Designing a nanobody against a transposase zinc-finger protein

An arginine, long and positively charged, projects from one of the strands of the target, a Sphingobacterium protein annotated as containing a transposase IS204/IS1001/IS1096/IS1165 zinc-finger domain. The sequence used here may be just one domain of that protein.

Target: MNASKLVFSDDGDNFRIISVDNQQDVLVVYVQSTTQSAVCSNCCITSKRIHSYYTRKIADLPVFGKTSRIILRSRKFYCHQDECPFKIFTERLESHFRPYKRRTERLESKIRQLGLLAGGRPAQRICTILSIPTSDTTILRLIEKSDFSPAKGVEKFK

Starting nanobody: QVQLVESGGGLAKPGGSLRLSCVATGTTLRIMVMGWYRQAPGKDRELVAEIYRIGETEYADSVKGRFTISRDDAKNAVYLQMSDLKSEDTAVYYCNIPQIKVIGDDVRDYNYWGQGTRVTVSS

Here is the predicted structure of the unmutated complex.
Amino acid sequence: MNASKLVFSDDGDNFRIISVDNQQDVLVVYVQSTTQSAVCSNCCITSKRIHSYYTRKIADLPVFGKTSRIILRSRKFYCHQDECPFKIFTERLESHFRPYKRRTERLESKIRQLGLLAGGRPAQRICTILSIPTSDTTILRLIEKSDFSPAKGVEKFK
Amino acid sequence: QVQLVESGGGLAKPGGSLRLSCVATGTTLRIMVMGWYRQAPGKDRELVAEIYRIGETEYADSVKGRFTISRDDAKNAVYLQMSDLKSEDTAVYYCNIPQIKVIGDDVRDYNYWGQGTRVTVSS
Repeated sequence: MNASKLVFSDDGDNFRIISVDNQQDVLVVYVQSTTQSAVCSNCCITSKRIHSYYTRKIADLPVFGKTSRIILRSRKFYCHQDECPFKIFTERLESHFRPYKRRTERLESKIRQLGLLAGGRPAQRICTILSIPTSDTTILRLIEKSDFSPAKGVEKFK
Repeated sequence: QVQLVESGGGLAKPGGSLRLSCVATGTTLRIMVMGWYRQAPGKDRELVAEIYRIGETEYADSVKGRFTISRDDAKNAVYLQMSDLKSEDTAVYYCNIPQIKVIGDDVRDYNYWGQGTRVTVSS
């Protein structure tokens, strides 16, 4: 199972593709991390005790002309610290999958770049052509979160 | 409707062996992951072992080297060979099969559990 380099070219040893579902318009890639431990986000204790799993849907760059979706099977771990209110915490996979994000960092970067070049609605139309489902509202929000502001007063197109 | 039927539990002596079986019925879908959890009296349910369709396995540290998980995809079955049993292995063992369905933009995560099979290791 060496296909993890298709998804994680520089970090493929940290993730395992457990299945691929090739649908008509969507490529669904089921992924799990291979790390054996995680650090509690509240108390910073390292745990190796897997409690359970949960599933995240994460959009990524298109593959072979298809919309791609990563179904990430994430691990929950027991926190061993008795004073920690979390008791159970979810692993952090920040190299590729930031908490609460619905898109890979590489997809967000490309959407942001298109938005900065073309503005919200034209960038949304380009994304549709490229099989990147998004809205102009989403694109504008991603631009607003950008720290890319090489000068104050900041117009790039009109 | 997916149903999981466990069997093979019972009473064992320390150092003994048991083999648990679980058969899934009511589905024609590929089963990507199958696993065993256990719950001892007064404790939280914990993962014991799981096996992926591609053959890779995961084990709890407390059972590594003593338990072996395997699967038979033709029967939709998962097995747990338990060897060198210890009193701390006493628990109810549950078969677990997650099913993940993508429907449009929705991901639905179904977890199917068996009724449990009791394992008692007494000295």

All structures and outcomes here were computed, and no affinity was measured. Residues are numbered sequentially along each chain, without an antibody numbering scheme. Each candidate was made from the incumbent, the best design up to that point, and compared with it. The starting nanobody could not be placed on the target with confidence.

1. The first edit was D109Y in CDR3, where the aspartate had no assignable contacts. With D109Y in place, predicted binding fell. Exchanging a small acid for an aromatic ring left the pose uncertain, so no structural reason could be given. The start remained the incumbent.

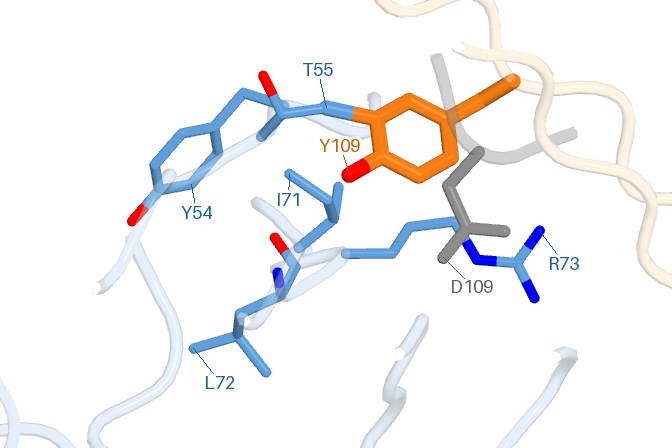
D109Y near target T55, I71 and R73, with the old side chain gray, the new one orange and target residues blue. The close-ups each come from a single predicted structure, whose polar contacts are dashed; the description keeps to bonds found in a majority of the models.

2. Y52S replaced a CDR2 tyrosine whose partners were likewise unknown. Under this edit, modelled affinity moved downward. Serine kept a hydroxyl but gave up the ring and perhaps useful packing surface, although there was no reliable pose to check this against. The edit was dropped.

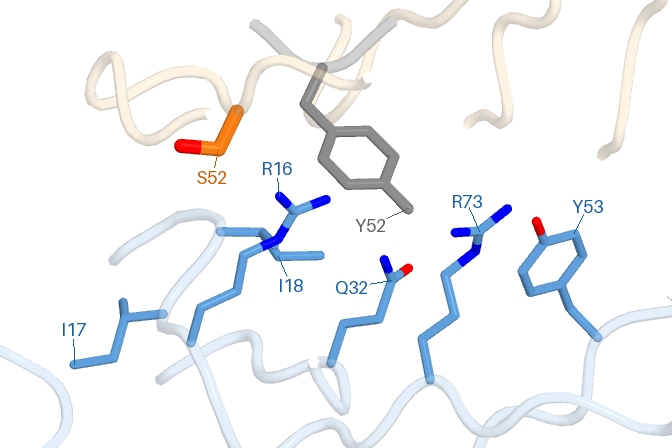
Y52S beside target R16, I18 and Q32.

3. E50D/E58K shortened one CDR2 acid and reversed the charge of another, neither with known contacts. The predicted hold on the target was looser. The binding position stayed unresolved and the two effects could not be separated, so both glutamates remained.

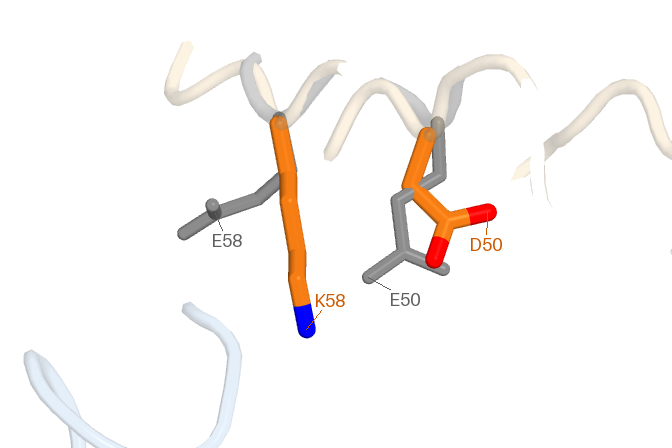
E50D/E58K, with no target residue close enough to be drawn.

4. M32L changed a CDR1 methionine, again without assignable partners. This candidate was predicted to be the stronger binder. A credible pose emerged, with the leucine resting against target S19 and Y30. Its branched, less flexible side chain probably fitted beside the tyrosine ring better than methionine did. M32L became the incumbent.

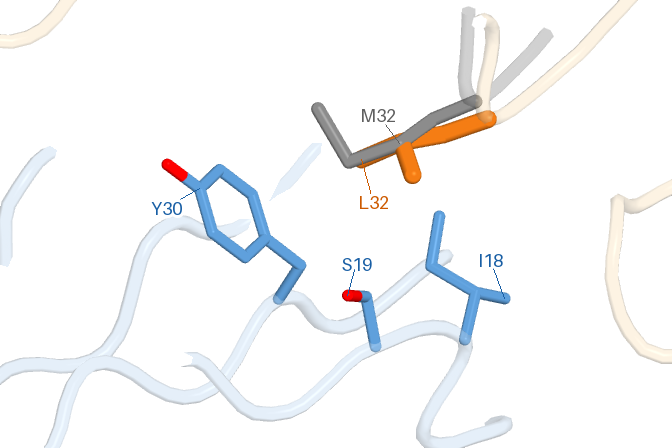
M32L beside target I18, S19 and Y30.

5. P98N/I100D altered two CDR3 residues: the proline lay against target R73 and the isoleucine against target T55. For this candidate, the computed strength of binding shrank. The pose became uncertain again. Putting a charge in place of a nonpolar packing residue was a plausible cause, though P98N may have contributed. Neither edit was kept.

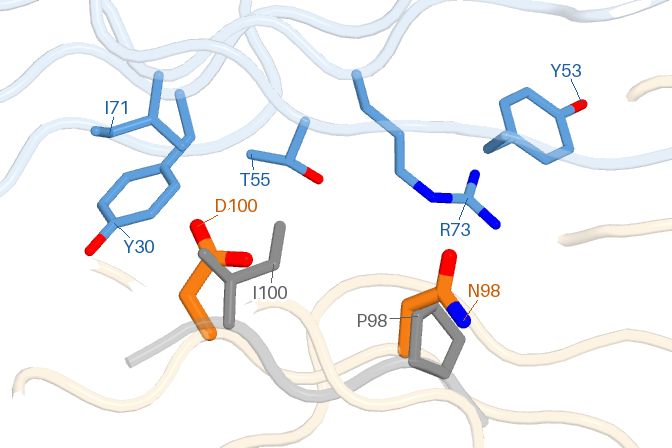
P98N/I100D near target Y30, T55, I71 and R73.

6. D105N/V107S also fell in CDR3. D105 had a salt bridge and a backbone hydrogen bond to target K57, while V107 touched target T55 and K57. The candidate was predicted to bind far more loosely than the incumbent. It had no dependable pose, perhaps because a complementary charge and a nonpolar contact had been removed together. It was discarded.

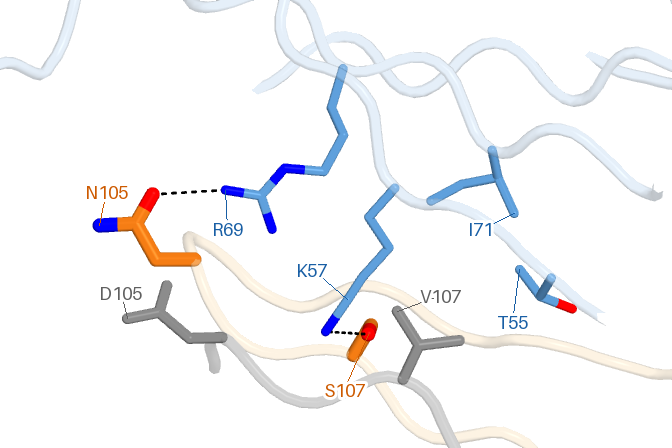
D105N/V107S near target T55, K57 and R69.

7. E58K/G104L spanned CDR2 and CDR3. E58 hydrogen-bonded to target Q36 and formed a salt bridge with target R75, and G104 grazed target K57 and R69. With both edits in place, predicted binding fell steeply. No trustworthy pose remained. Lysine may have been repelled by the arginine, or leucine may have crowded a turn that needed glycine. The incumbent stood.

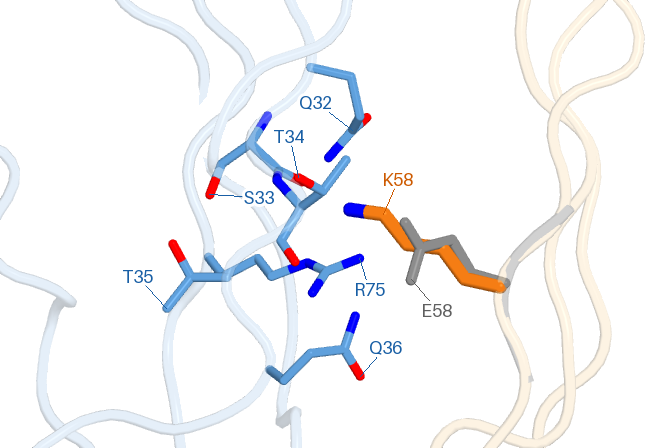
E58K near target Q32, Q36 and R75.

8. L32M/Y52T restored the methionine in place of the leucine contacting target S19 and Y30, and replaced a tyrosine lying against target I18 and Q32. Under these edits, modelled affinity moved downward. The pose was no longer clear. Reversing the gain of candidate 4 could have been enough, so the threonine's effect was unknown. Both edits were dropped.

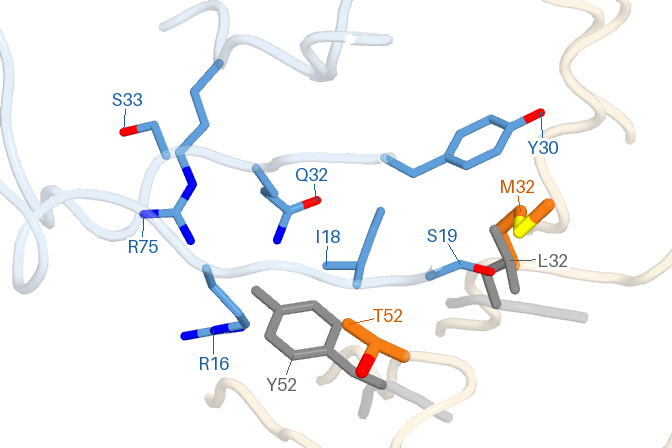
L32M/Y52T near target I18, S19, Y30 and Q32.

9. L32I/I100N changed the same leucine, on target S19 and Y30, along with the isoleucine on target T55. The predicted hold was much looser. The complex could not be modelled reliably. Isoleucine branches closer to the backbone than leucine, and asparagine is polar, so either could have spoiled the packing. The incumbent was unchanged.

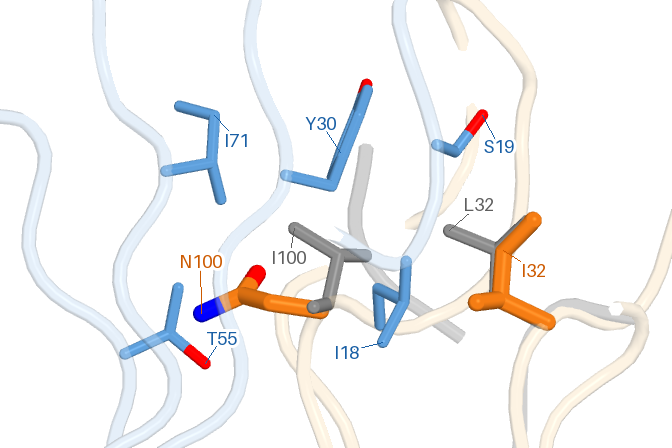
L32I/I100N near target S19, Y30 and T55.

10. V107I added one carbon to the CDR3 valine touching target T55 and K57. This candidate was predicted to be the weaker binder. It too lacked a secure pose. Since the side chain stayed nonpolar, limited room was a reasonable guess at the cause, and valine was retained.

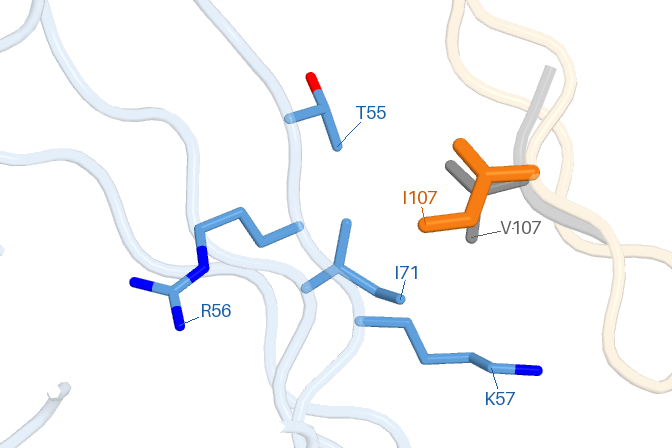
V107I beside target T55, K57 and I71.

11. L29S/P98Q replaced a CDR1 leucine with no lasting target contact and the proline against target R73. For this candidate, the computed strength of binding grew greatly. S29 still had no steady partner, but Q98 hydrogen-bonded to target R73. Elsewhere, binder R30 formed a salt bridge with target D21, binder V33 met target R73, and binder Y52 hydrogen-bonded to target Q32. Binder L32 left target S19, and binder E46 left target R49. Glutamine's amide plausibly suited the arginine, but the interface had shifted widely and neither edit was tested alone. The pair became the incumbent.

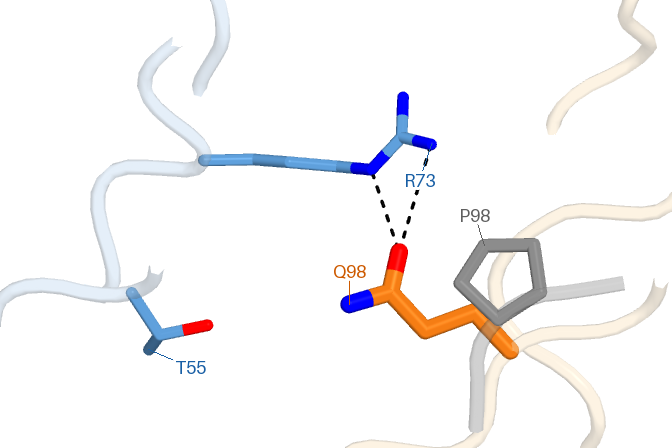
P98Q beside target T55 and R73.

12. E50D shortened the CDR2 glutamate that hydrogen-bonded to target Y53 and formed a salt bridge with target R73. The candidate was predicted to bind far more loosely. Aspartate nevertheless kept both interactions, while binder E58 lost its hydrogen bond to target Q36. These contacts did little to explain so large a drop, though the shorter reach may have strained the fit. Glutamate stayed.

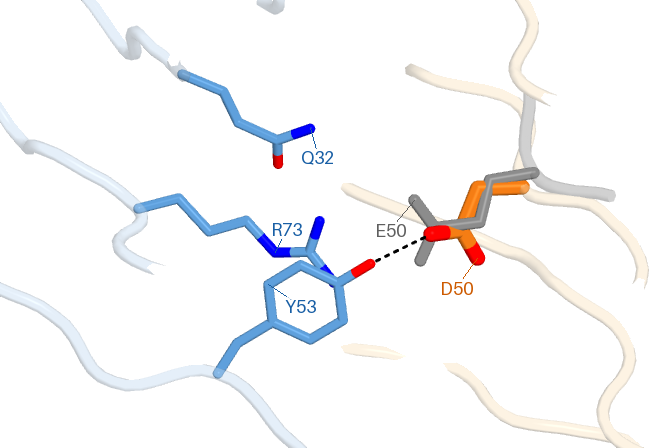
E50D beside target Q32, Y53 and R73.

13. R30W/E56D changed two salt-bridging residues, the CDR1 arginine paired with target D21 and the CDR2 glutamate paired with target R16. With both in place, predicted binding rose. W30 lay against target D21 and Y30, whereas D56 only brushed target R16. Binder R45 gained a backbone hydrogen bond to target Y78, binder R53 gained a hydrogen bond to target S19, and binder E58 lost its bond to target Q36. The tryptophan's broad ring may have more than repaid the lost charge pairs, although its effect was not isolated. This candidate became the incumbent.

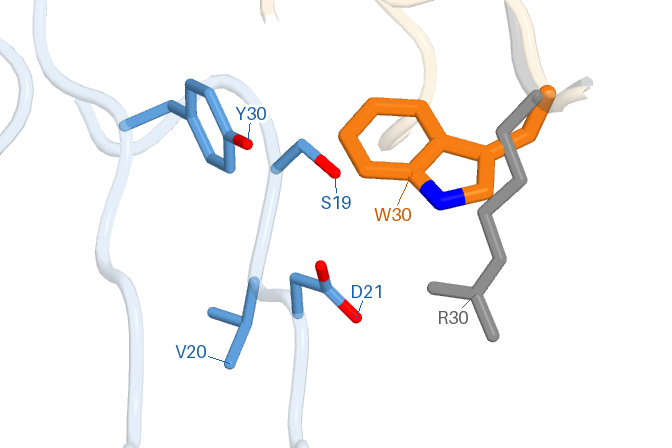
R30W beside target S19, D21 and Y30.

14. Y52I/D109N replaced the tyrosine that lay against target R16, I18 and Q32 and hydrogen-bonded to the last, plus the aspartate hydrogen-bonded to target T55. Under these edits, modelled affinity moved downward. N109 kept its bond, but I52 reached only target I18. Binder D56 gained a salt bridge to target R16, while binder L32 and R53 lost packing and binder I54 lost its backbone pairing with target I18. The missing ring seemed the likelier cause, in keeping with candidate 2. Neither edit was kept.

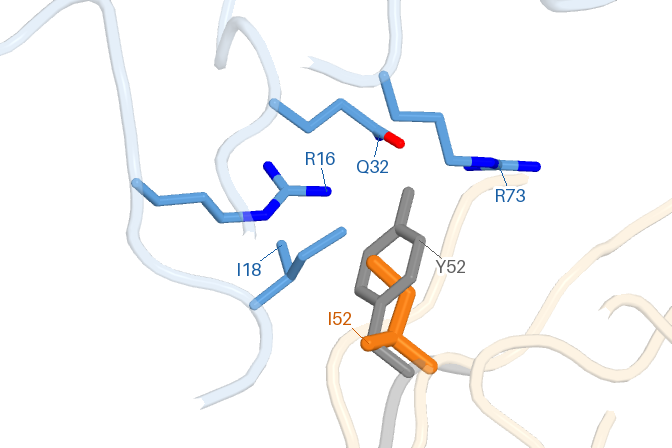
Y52I beside target R16, I18 and Q32.

15. I54Q/D56E lay in CDR2. I54 contacted target I17 and I18 and paired backbone to backbone with I18, and D56 just reached target R16. The predicted hold was neither tighter nor looser. Q54 preserved the backbone bond and rested on target I18 and S19, while E56 restored the salt bridge to target R16. Position 54 may have mattered mostly through its backbone, or the two edits may have offset each other. The incumbent stayed.

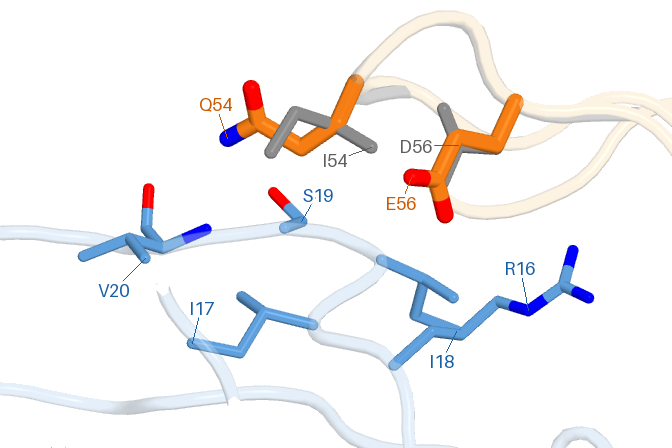
I54Q/D56E beside target R16, I17, I18 and S19.

16. W30N/Q98N replaced the tryptophan on target D21 and Y30 and shortened the glutamine bonded to target R73. This candidate was predicted to be the weaker binder. N98 kept the hydrogen bond, but N30 had no stable contact. Binder E58 traded packing on target R16 for a bond to target Q36, and binder R45 lost its bond to target Y78. Loss of the ring's packing was the likelier explanation, and the candidate was dropped.

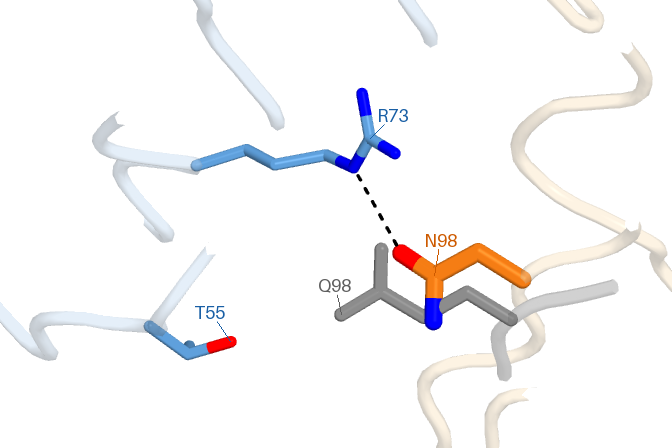
Q98N beside target T55 and R73.

17. W30S/V33A reduced two CDR1 side chains, the tryptophan on target D21 and Y30 and the valine on target R73. For this candidate, the computed strength of binding shrank. S30 made no lasting contact, and A33 hardly reached the arginine. Binder E58 and R45 changed as in candidate 16, binder D109 lost its bond to target T55, and binder Y37 gained one to target Y53. Both small residues probably left target surface uncovered. The incumbent stood.

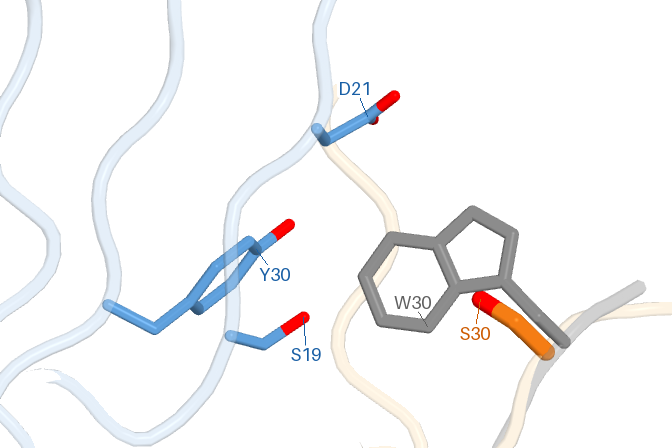
W30S near target S19, D21 and Y30.

18. R53L replaced the CDR2 arginine that lay against target S19 and hydrogen-bonded to both that serine and the backbone of target V20. The candidate was predicted to bind far more loosely. Leucine only skimmed target I18 and S19. Binder E50 gained packing on target Y53, and binder E58 lost it on target R16. This strand apparently needed a long hydrogen-bond donor, which leucine could not supply, and the edit was rejected.

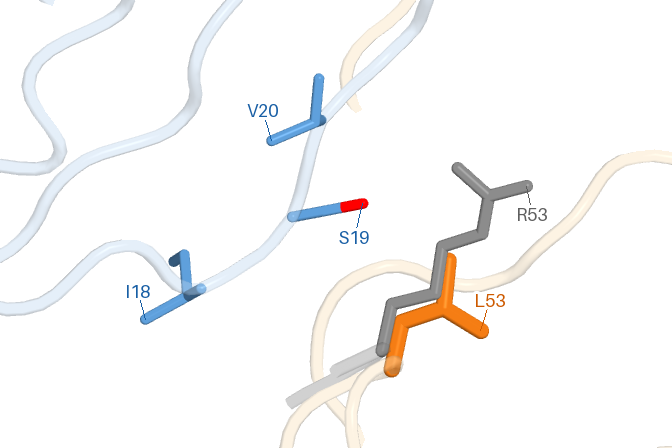
R53L beside target I18, S19 and V20.

The best design was candidate 13, which carried L29S/R30W/M32L/E56D/P98Q. It had a confidently modelled interface and was predicted to bind far better than the start.

Final nanobody: QVQLVESGGGLAKPGGSLRLSCVATGTTSWILVMGWYRQAPGKDRELVAEIYRIGDTEYADSVKGRFTISRDDAKNAVYLQMSDLKSEDTAVYYCNIQQIKVIGDDVRDYNYWGQGTRVTVSS

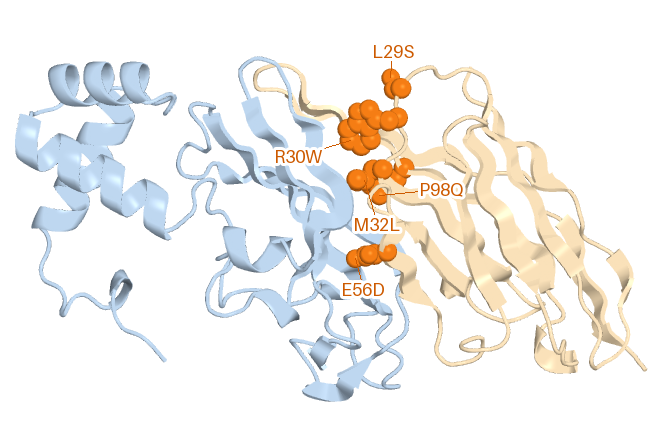
The final complex, with the target pale blue, the binder pale orange and side chains that differ from the start as orange spheres.

The predictions favored a binder that covered the target's strands with nonpolar and aromatic side chains while satisfying the polar groups among them. Around target I18, D21 and Y30, they favored leucine at binder position 32 and, on evidence from paired edits, tryptophan at 30. In CDR2 they favored tyrosine at 52, a long donor such as arginine at 53, and backbone pairing at 54. Target R73 was best served by a full-length glutamate at 50, accompanied by binder V33 and Q98.

In CDR3, binder I100, V102 and V107 covered target I71 and its neighbors, with valine preferred at 107. Binder E58 and D105 supplied acids for target R16 and R69, though neither was edited alone. Framework residues D44 and D61 also formed salt bridges but were never varied. The predictions argued most clearly against shortening binder E50, making R53 nonpolar, enlarging V107, shrinking Y52 or making D109 aromatic. Less directly, they disfavored polar residues at 100, small ones at 30 and a positive charge at 58.